Substitutions in a nanobody designed against ribonuclease HI

The target is ribonuclease HI from the Stenosarchaea group: MYIVKINGSATPNPGMRTIEIIVSEKNNIIDEISKDMGSGTCHEAEYLALIEGLKLAIACELTDSDIVFQSDNQLVVFQVNGMYQVSKDTLKPLNTEARELLSNFQSARVEWVPKKRIFKATVIKDLEYMEPPASCA

The starting binder is a 118-residue nanobody (VHH): QVQLVESGGGLVQPGGSLRLSCVASGFSVSTGVNNWFRQAPGKEREFVAGVVGSTGSTYYADSVKGRFTVSRDDAKNTVYLQMNSLKPEDTGVYYCKRYDSSSKTYLWGQGTQVTVSS

A model of the two together, with the target as the first chain:
Amino acid sequence: MYIVKINGSATPNPGMRTIEIIVSEKNNIIDEISKDMGSGTCHEAEYLALIEGLKLAIACELTDSDIVFQSDNQLVVFQVNGMYQVSKDTLKPLNTEARELLSNFQSARVEWVPKKRIFKATVIKDLEYMEPPASCA
Amino acid sequence: QVQLVESGGGLVQPGGSLRLSCVASGFSVSTGVNNWFRQAPGKEREFVAGVVGSTGSTYYADSVKGRFTVSRDDAKNTVYLQMNSLKPEDTGVYYCKRYDSSSKTYLWGQGTQVTVSS
Repeated sequence: MYIVKINGSATPNPGMRTIEIIVSEKNNIIDEISKDMGSGTCHEAEYLALIEGLKLAIACELTDSDIVFQSDNQLVVFQVNGMYQVSKDTLKPLNTEARELLSNFQSARVEWVPKKRIFKATVIKDLEYMEPPASCA
Repeated sequence: QVQLVESGGGLVQPGGSLRLSCVASGFSVSTGVNNWFRQAPGKEREFVAGVVGSTGSTYYADSVKGRFTVSRDDAKNTVYLQMNSLKPEDTGVYYCKRYDSSSKTYLWGQGTQVTVSS
């Protein structure tokens, strides 16, 4: 089973959107991305992190595997899972793209997790990163 | 019936260009996600590029970024892969791939051979 931890932020909000993505299997980090995504809101940034995480998982050929995308953003998770309507025009195309990308996966879930567990980061990251894996791309 | 058919492969010199076509039948390329993969002899199949149907958003493997461009023509229901600055390591059979949600299966084309050699 693969776990993709995603985080999107905009500080200030709105402001520069940044994304962080970590792909792991059984606590072994397989790949990671950290980059700027231009100006916008924190919800837009979280959607972009999910979208880039989905694209990375496709590029790593994980679509046939059990895979879980973890986000600390309840709005994005519930909108992607169809539990909330998407009313904001800026989020509609992002929601559409995320759901289209998800349709390429045989066994994918998007789940909410508390922020302290997704990127609580320095201690857990240091233990998990003692020997980081090579990029799958 | 759902189908993907690749064409446009051939022999080209290093530094040359080719454009591959992937013609879709039974669904619209304006929906879902269409991907290009390649396989060299004796190697594992690897991801090359993809395009998201609804947004036209594209993404690439690091090895081809800046040299390859994926695009589509919705009127012809076709996805293209423009390959520029070709290198011998780009040699292989190129496949288009898509998940068909109606049949719940992956669709692969038959492949088209690209050979980059002097």

The site is a helical surface of the target, where nonpolar Ile58, Ala59 and Leu101 lie among Lys55, Glu97, Glu100 and Asn104. Adjoining loops supply Glu61, Thr63, Asp64 and Gln106. Numbering runs sequentially along each chain and follows no antibody scheme. All structures here are models, and every effect on binding comes from a computed interface score rather than a measurement.

1. The first mutant combines p.Ser54Tyr and p.Tyr59Pro in CDR2. Ser54 hydrogen-bonds to target Glu100 through its backbone and side chain, while Tyr59 rests against target Lys55. Predicted affinity decreases sharply, and the starting design is retained. The mutant cannot be placed reliably on the target. Crowding at position 54 or backbone distortion by proline could be responsible.

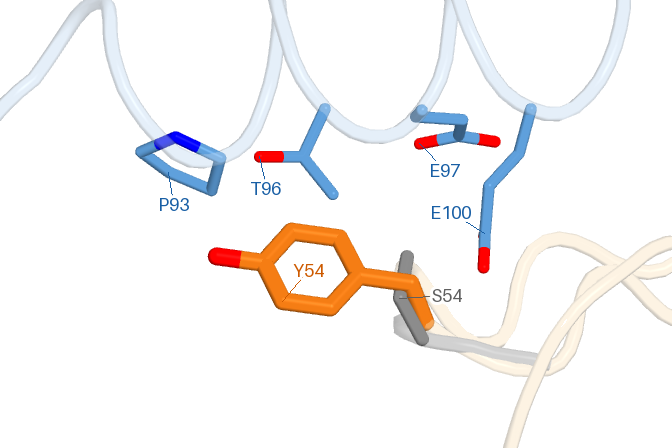
The p.Ser54Tyr substitution, overlaid on the earlier pose near target Glu97 and Glu100, with the old side chain gray, the new one orange and target residues blue. Here and below, any dashes link polar atoms that lie close in one sampled model; the description keeps to bonds found in a majority of the models.

2. The substitution p.Tyr106Thr replaces a CDR3 residue that lies against target Thr63, Asp64 and Gln106 and hydrogen-bonds to Thr63 and the backbone of Asn104. It is predicted to strengthen binding and is carried forward. Thr106 hydrogen-bonds to target Asp64. A short hydroxyl side chain may suit this polar loop, although the contacts alone do not explain a gain after so much is lost.

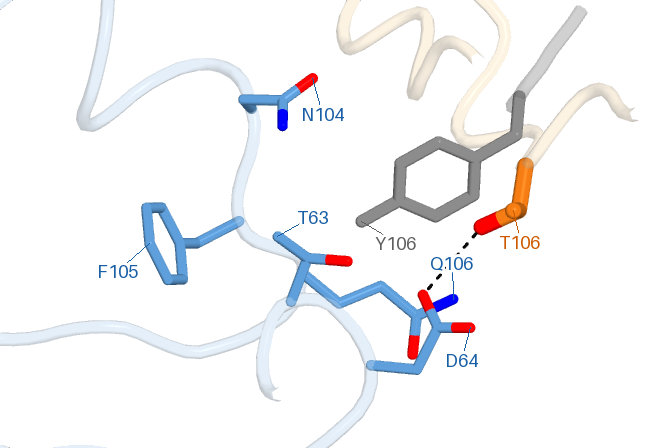
The p.Tyr106Thr substitution beside target Thr63, Asp64 and Gln106.

3. In CDR1, p.Val33Ala shortens a side chain that touches target Leu101 and Asn104. The mutant ranks far lower than the best design so far and is discarded. Its bound position is uncertain. Alanine probably cannot cover the nonpolar leucine as branched valine does.

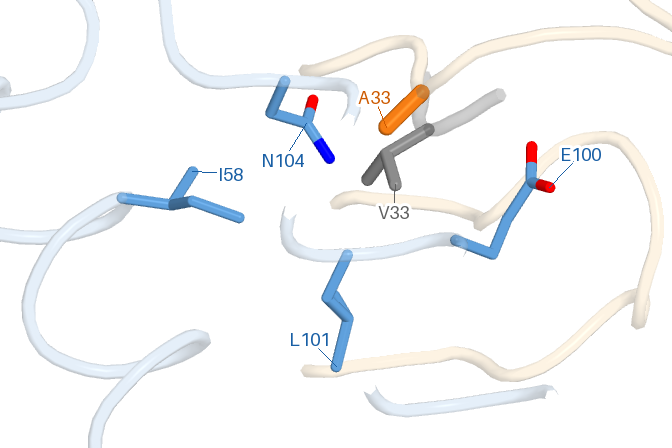
The p.Val33Ala substitution near target Leu101 and Asn104.

4. With p.Ser54Asp, a carboxylate replaces the CDR2 hydroxyl that bonds to target Glu100. A much weaker binder is expected, so serine stays. Modelling yields no dependable complex, and repulsion by the glutamate is a likely cause. Like the earlier tyrosine, aspartate also removes a compact hydrogen-bond donor.

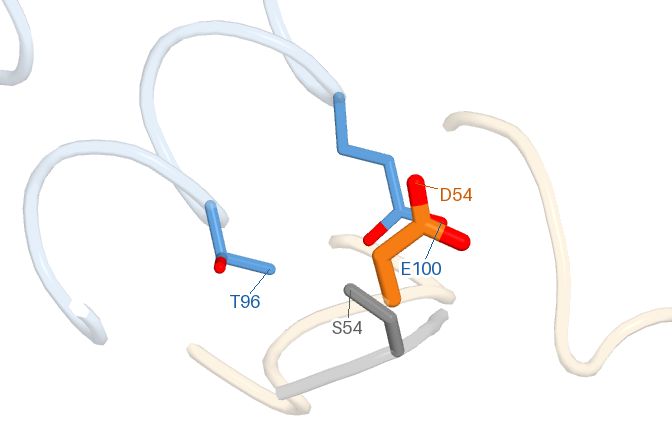
The p.Ser54Asp substitution, overlaid on the earlier pose beside target Thr96 and Glu100.

5. The substitution p.Tyr59Trp enlarges the CDR2 ring that meets target Lys55. Predicted affinity increases, making this the best design so far. Trp59 still touches Lys55, hydrogen-bonds to its backbone and reaches target Ile58. The indole plausibly helps by offering a broader nonpolar face together with an NH donor.

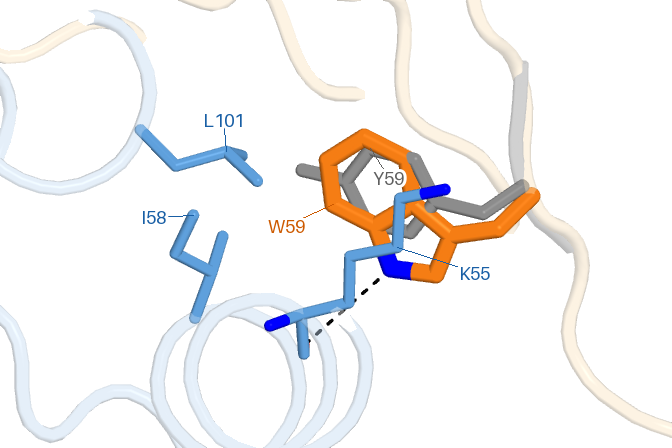
The p.Tyr59Trp substitution with target Lys55, Ile58 and Leu101.

6. This mutant pairs p.Asn35Tyr in CDR1 with p.Ser101Ala in CDR3. The original residues only graze target Ile58 and Ser103, respectively. The pair is inferior by the score and is dropped. Tyr35 contacts Ile58 and hydrogen-bonds to target Asn104, and Ala101 settles against Ser103, but binder Thr106 loses its bond to target Asp64. Local gains may thus carry a greater cost elsewhere.

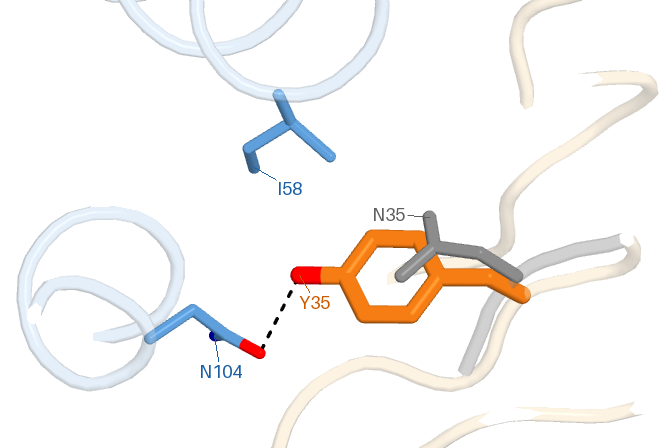
The p.Asn35Tyr substitution beside target Ile58 and Asn104.

7. The substitutions p.Val33Gly and p.Val52Ala trim CDR1 and CDR2 together. Both valines touch target Leu101. Val33 also contacts target Asn104, including through a backbone hydrogen bond, and Val52 meets target Glu100. The combination is predicted to weaken binding greatly and is rejected. No trustworthy pose emerges. Lost nonpolar packing is a reasonable explanation, but trimming position 33 is already costly alone, so the effect of Ala52 is unknown.

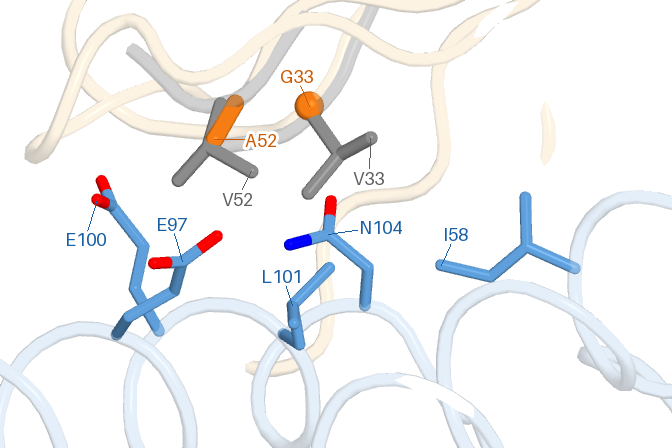
The p.Val33Gly and p.Val52Ala substitutions, overlaid on the earlier pose near target Glu100, Leu101 and Asn104.

8. Next, p.Val52Arg puts a long cation where the CDR2 valine contacts target Glu100 and Leu101. This mutant ranks far lower, and valine remains. The model cannot settle on a binding arrangement. Despite the nearby glutamates, the position appears to need a nonpolar partner for the leucine.

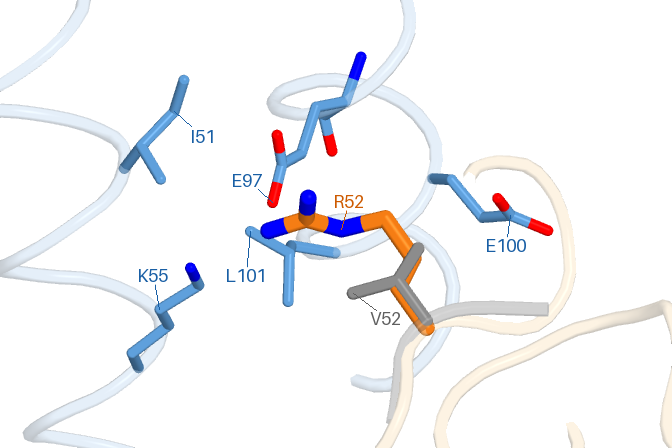
The p.Val52Arg substitution, overlaid on the earlier pose among target Lys55, Glu97, Glu100 and Leu101.

9. In CDR2, p.Gly53Ala accompanies the reversion p.Trp59Tyr. Gly53 brushes target Glu100, while Trp59 contacts target Lys55 and Ile58 and bonds to the Lys55 backbone. Predicted affinity is essentially unchanged, and neither substitution is adopted. Ala53 makes similarly faint contact, and Tyr59 keeps only the packing against Lys55. Given mutant 5, alanine might offset the loss of tryptophan, but the contacts do not show how.

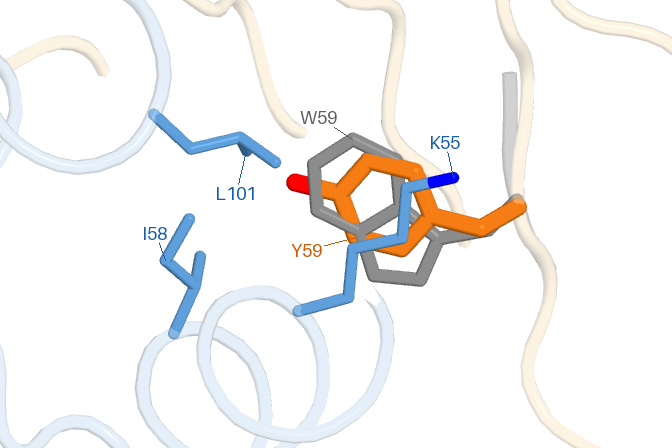
The p.Trp59Tyr substitution near target Lys55, Ile58 and Leu101.

10. The substitution p.Trp59Asp exchanges the indole lying against target Lys55 and Ile58 for a small acid. The result is far inferior by the score, so tryptophan stays. No reliable complex is predicted. The position probably relies on broad packing against the lysine, which an opposite charge cannot replace.

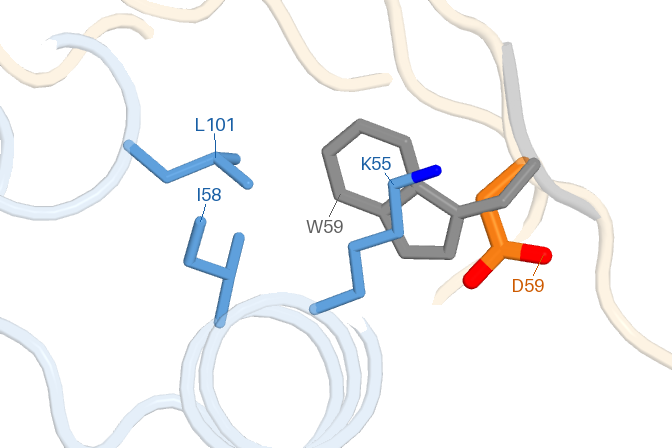
The p.Trp59Asp substitution, overlaid on the earlier pose beside target Lys55, Ile58 and Leu101.

11. Here p.Val52Phe in CDR2 joins p.Tyr99Val in CDR3. Val52 touches target Glu100 and Leu101, and Tyr99 lies along target Asn104, Phe105 and Gln106. The mutant is expected to be a stronger binder, and both substitutions are carried forward. Phe52 spans target Lys55, Glu97 and Leu101, while Val99 contacts Asn104 and bonds to it through its own backbone. Binder Val33 now touches Glu100, and binder Gly53 and Thr55 gain hydrogen bonds to Glu100 and Glu97, respectively, although binder Ser57 and Trp59 lose theirs to Lys55. The nanobody seems to reseat against the glutamates, but neither substitution can be credited alone.

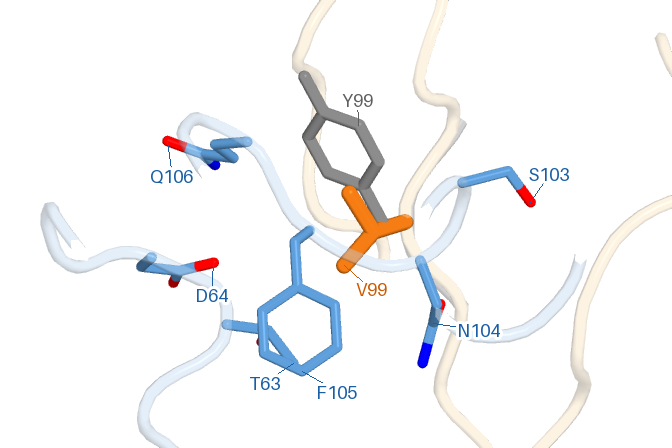
The p.Tyr99Val substitution beside target Asn104, Phe105 and Gln106.

12. The next pair is p.Gly53Trp in CDR2 and p.Lys104Arg in CDR3. The Gly53 backbone bonds to target Glu100, and binder Lys104 engages target Gln106 through packing and a backbone hydrogen bond. Predicted affinity decreases steeply, and the pair is discarded. Those backbone bonds persist, and Arg104 bonds to the backbone of target Phe105, but packing against Gln106 disappears. Binder Gly32 also loses its bond to Glu100, and framework Trp108 leaves target Glu61. Added bulk at either position may shift the nanobody.

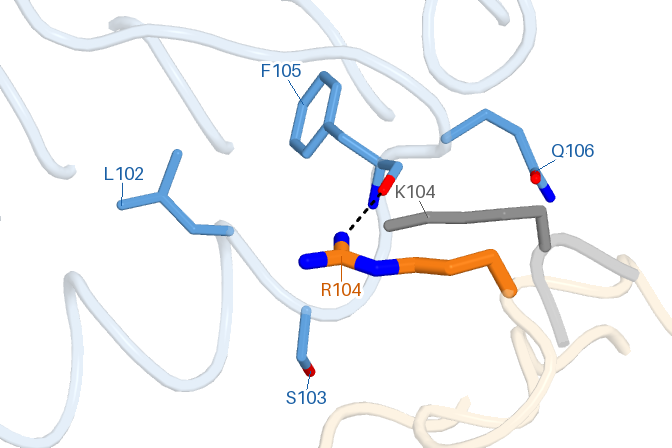
The p.Lys104Arg substitution near target Phe105 and Gln106.

13. With p.Phe52Lys, a flexible cation replaces the CDR2 ring that contacts target Lys55, Glu97 and Leu101. Binding is predicted to weaken greatly, and phenylalanine is kept. The pose is unresolved. As with arginine, the likely difficulty is burying a charge beside the target's leucine and lysine.

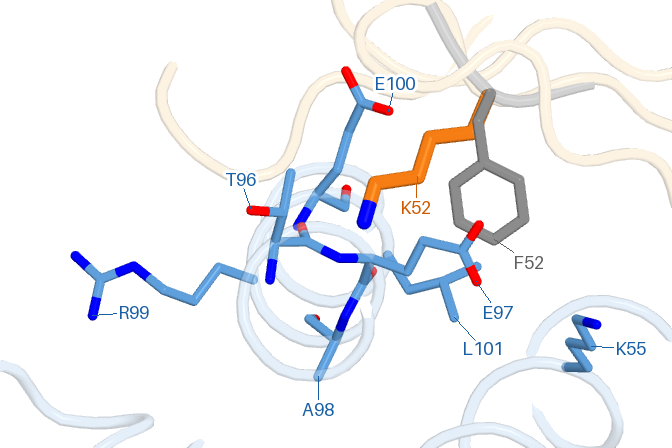
The p.Phe52Lys substitution, overlaid on the earlier pose among target Lys55, Glu97 and Leu101.

14. In CDR1, p.Gly32Asp adds a side chain where the binder backbone bonds to target Glu100. The mutant ranks far lower and is set aside. It has no convincing placement. Aspartate may repel the glutamate or disturb a loop shape that requires glycine.

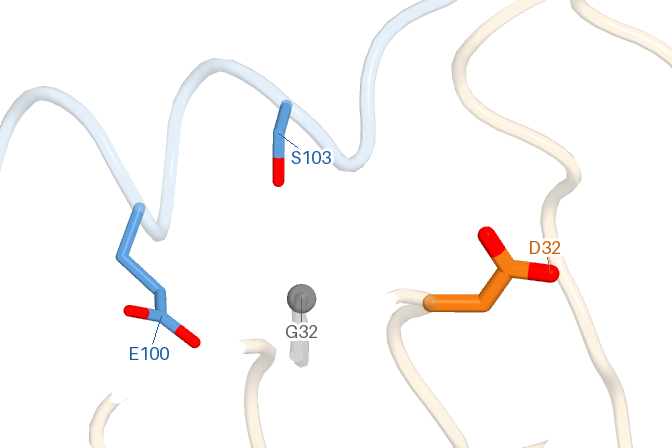
The p.Gly32Asp substitution beside target Glu100 and Ser103.

15. The substitution p.Trp59Phe shrinks the CDR2 ring that now touches target Lys55, Ile58 and Leu101. A far weaker binder is expected, so Trp59 remains. Phe59 reaches only Lys55, suggesting that the indole's breadth matters. Tyrosine makes the same limited contact at less cost in earlier designs, perhaps owing to its hydroxyl or to the different seating before mutant 11.

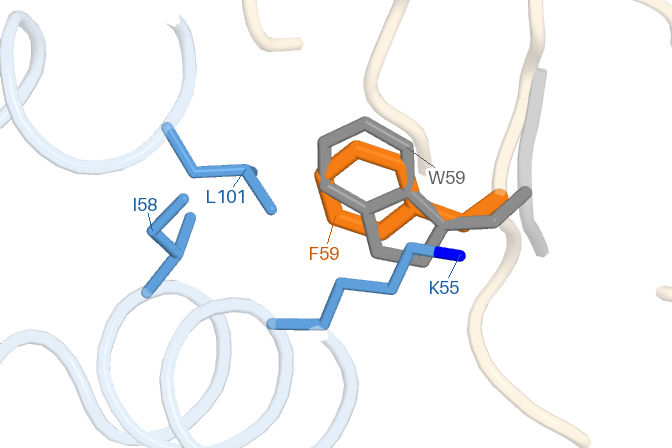
The p.Trp59Phe substitution with target Lys55, Ile58 and Leu101.

16. This mutant combines p.Ser57Phe in CDR2 with p.Lys104Tyr in CDR3. Ser57 hydrogen-bonds to target Glu97, and Lys104 lies against target Gln106, bonding to it through the binder backbone. The pair is greatly inferior by the score and is rejected. Its contacts cannot be assigned with confidence. Phenylalanine cannot replace the serine's hydrogen bond, though either new ring could cause crowding.

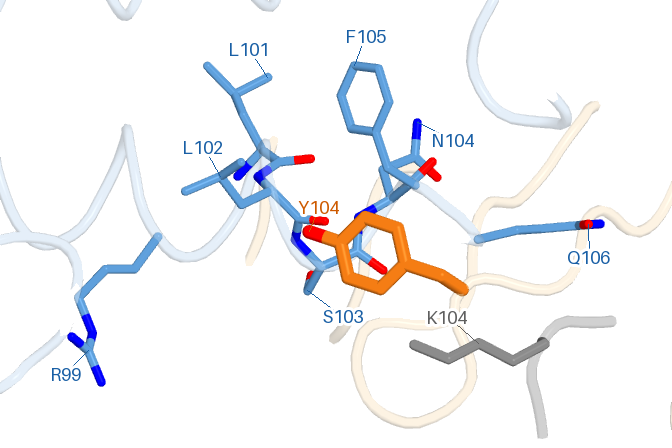
The p.Lys104Tyr substitution, overlaid on the earlier pose near target Ser103, Phe105 and Gln106.

The best design overall is mutant 11, which carries p.Val52Phe, p.Tyr59Trp, p.Tyr99Val and p.Tyr106Thr and ranks far higher than the start. Its complex is modelled with confidence, and its sequence is: QVQLVESGGGLVQPGGSLRLSCVASGFSVSTGVNNWFRQAPGKEREFVAGVFGSTGSTWYADSVKGRFTVSRDDAKNTVYLQMNSLKPEDTGVYYCKRVDSSSKTTLWGQGTQVTVSS

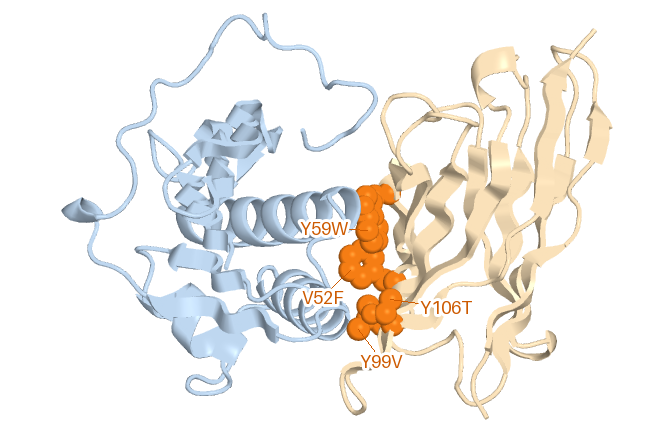
The final complex, with the target pale blue, the binder pale orange and side chains that differ from the start shown as orange spheres.

Against this target, the predictions favor a nonpolar center covering Leu101, Ile58 and the stem of Lys55. The binder supplies it with valine at 33, a hydrophobic residue at 52 and tryptophan at 59, with Phe52 supported only in combination with Val99. Around that center, they favor small, neutral binder residues that donate hydrogen bonds: Gly32, Gly53 and Ser54 to target Glu100, Thr55 and Ser57 to target Glu97, and Thr106 to target Asp64. Framework Phe37, Arg45 and Trp108 meet target Glu61 in the model, the arginine through a salt bridge, but these positions are untested.

The predictions disfavor positive charge at binder position 52, aspartate at 32, 54 or 59, and shrinking the side chain at 33 or, in most cases, at 59. Large aromatic residues at 35, 53, 54, 57 and 104 also warrant caution, although each appears only alongside another substitution.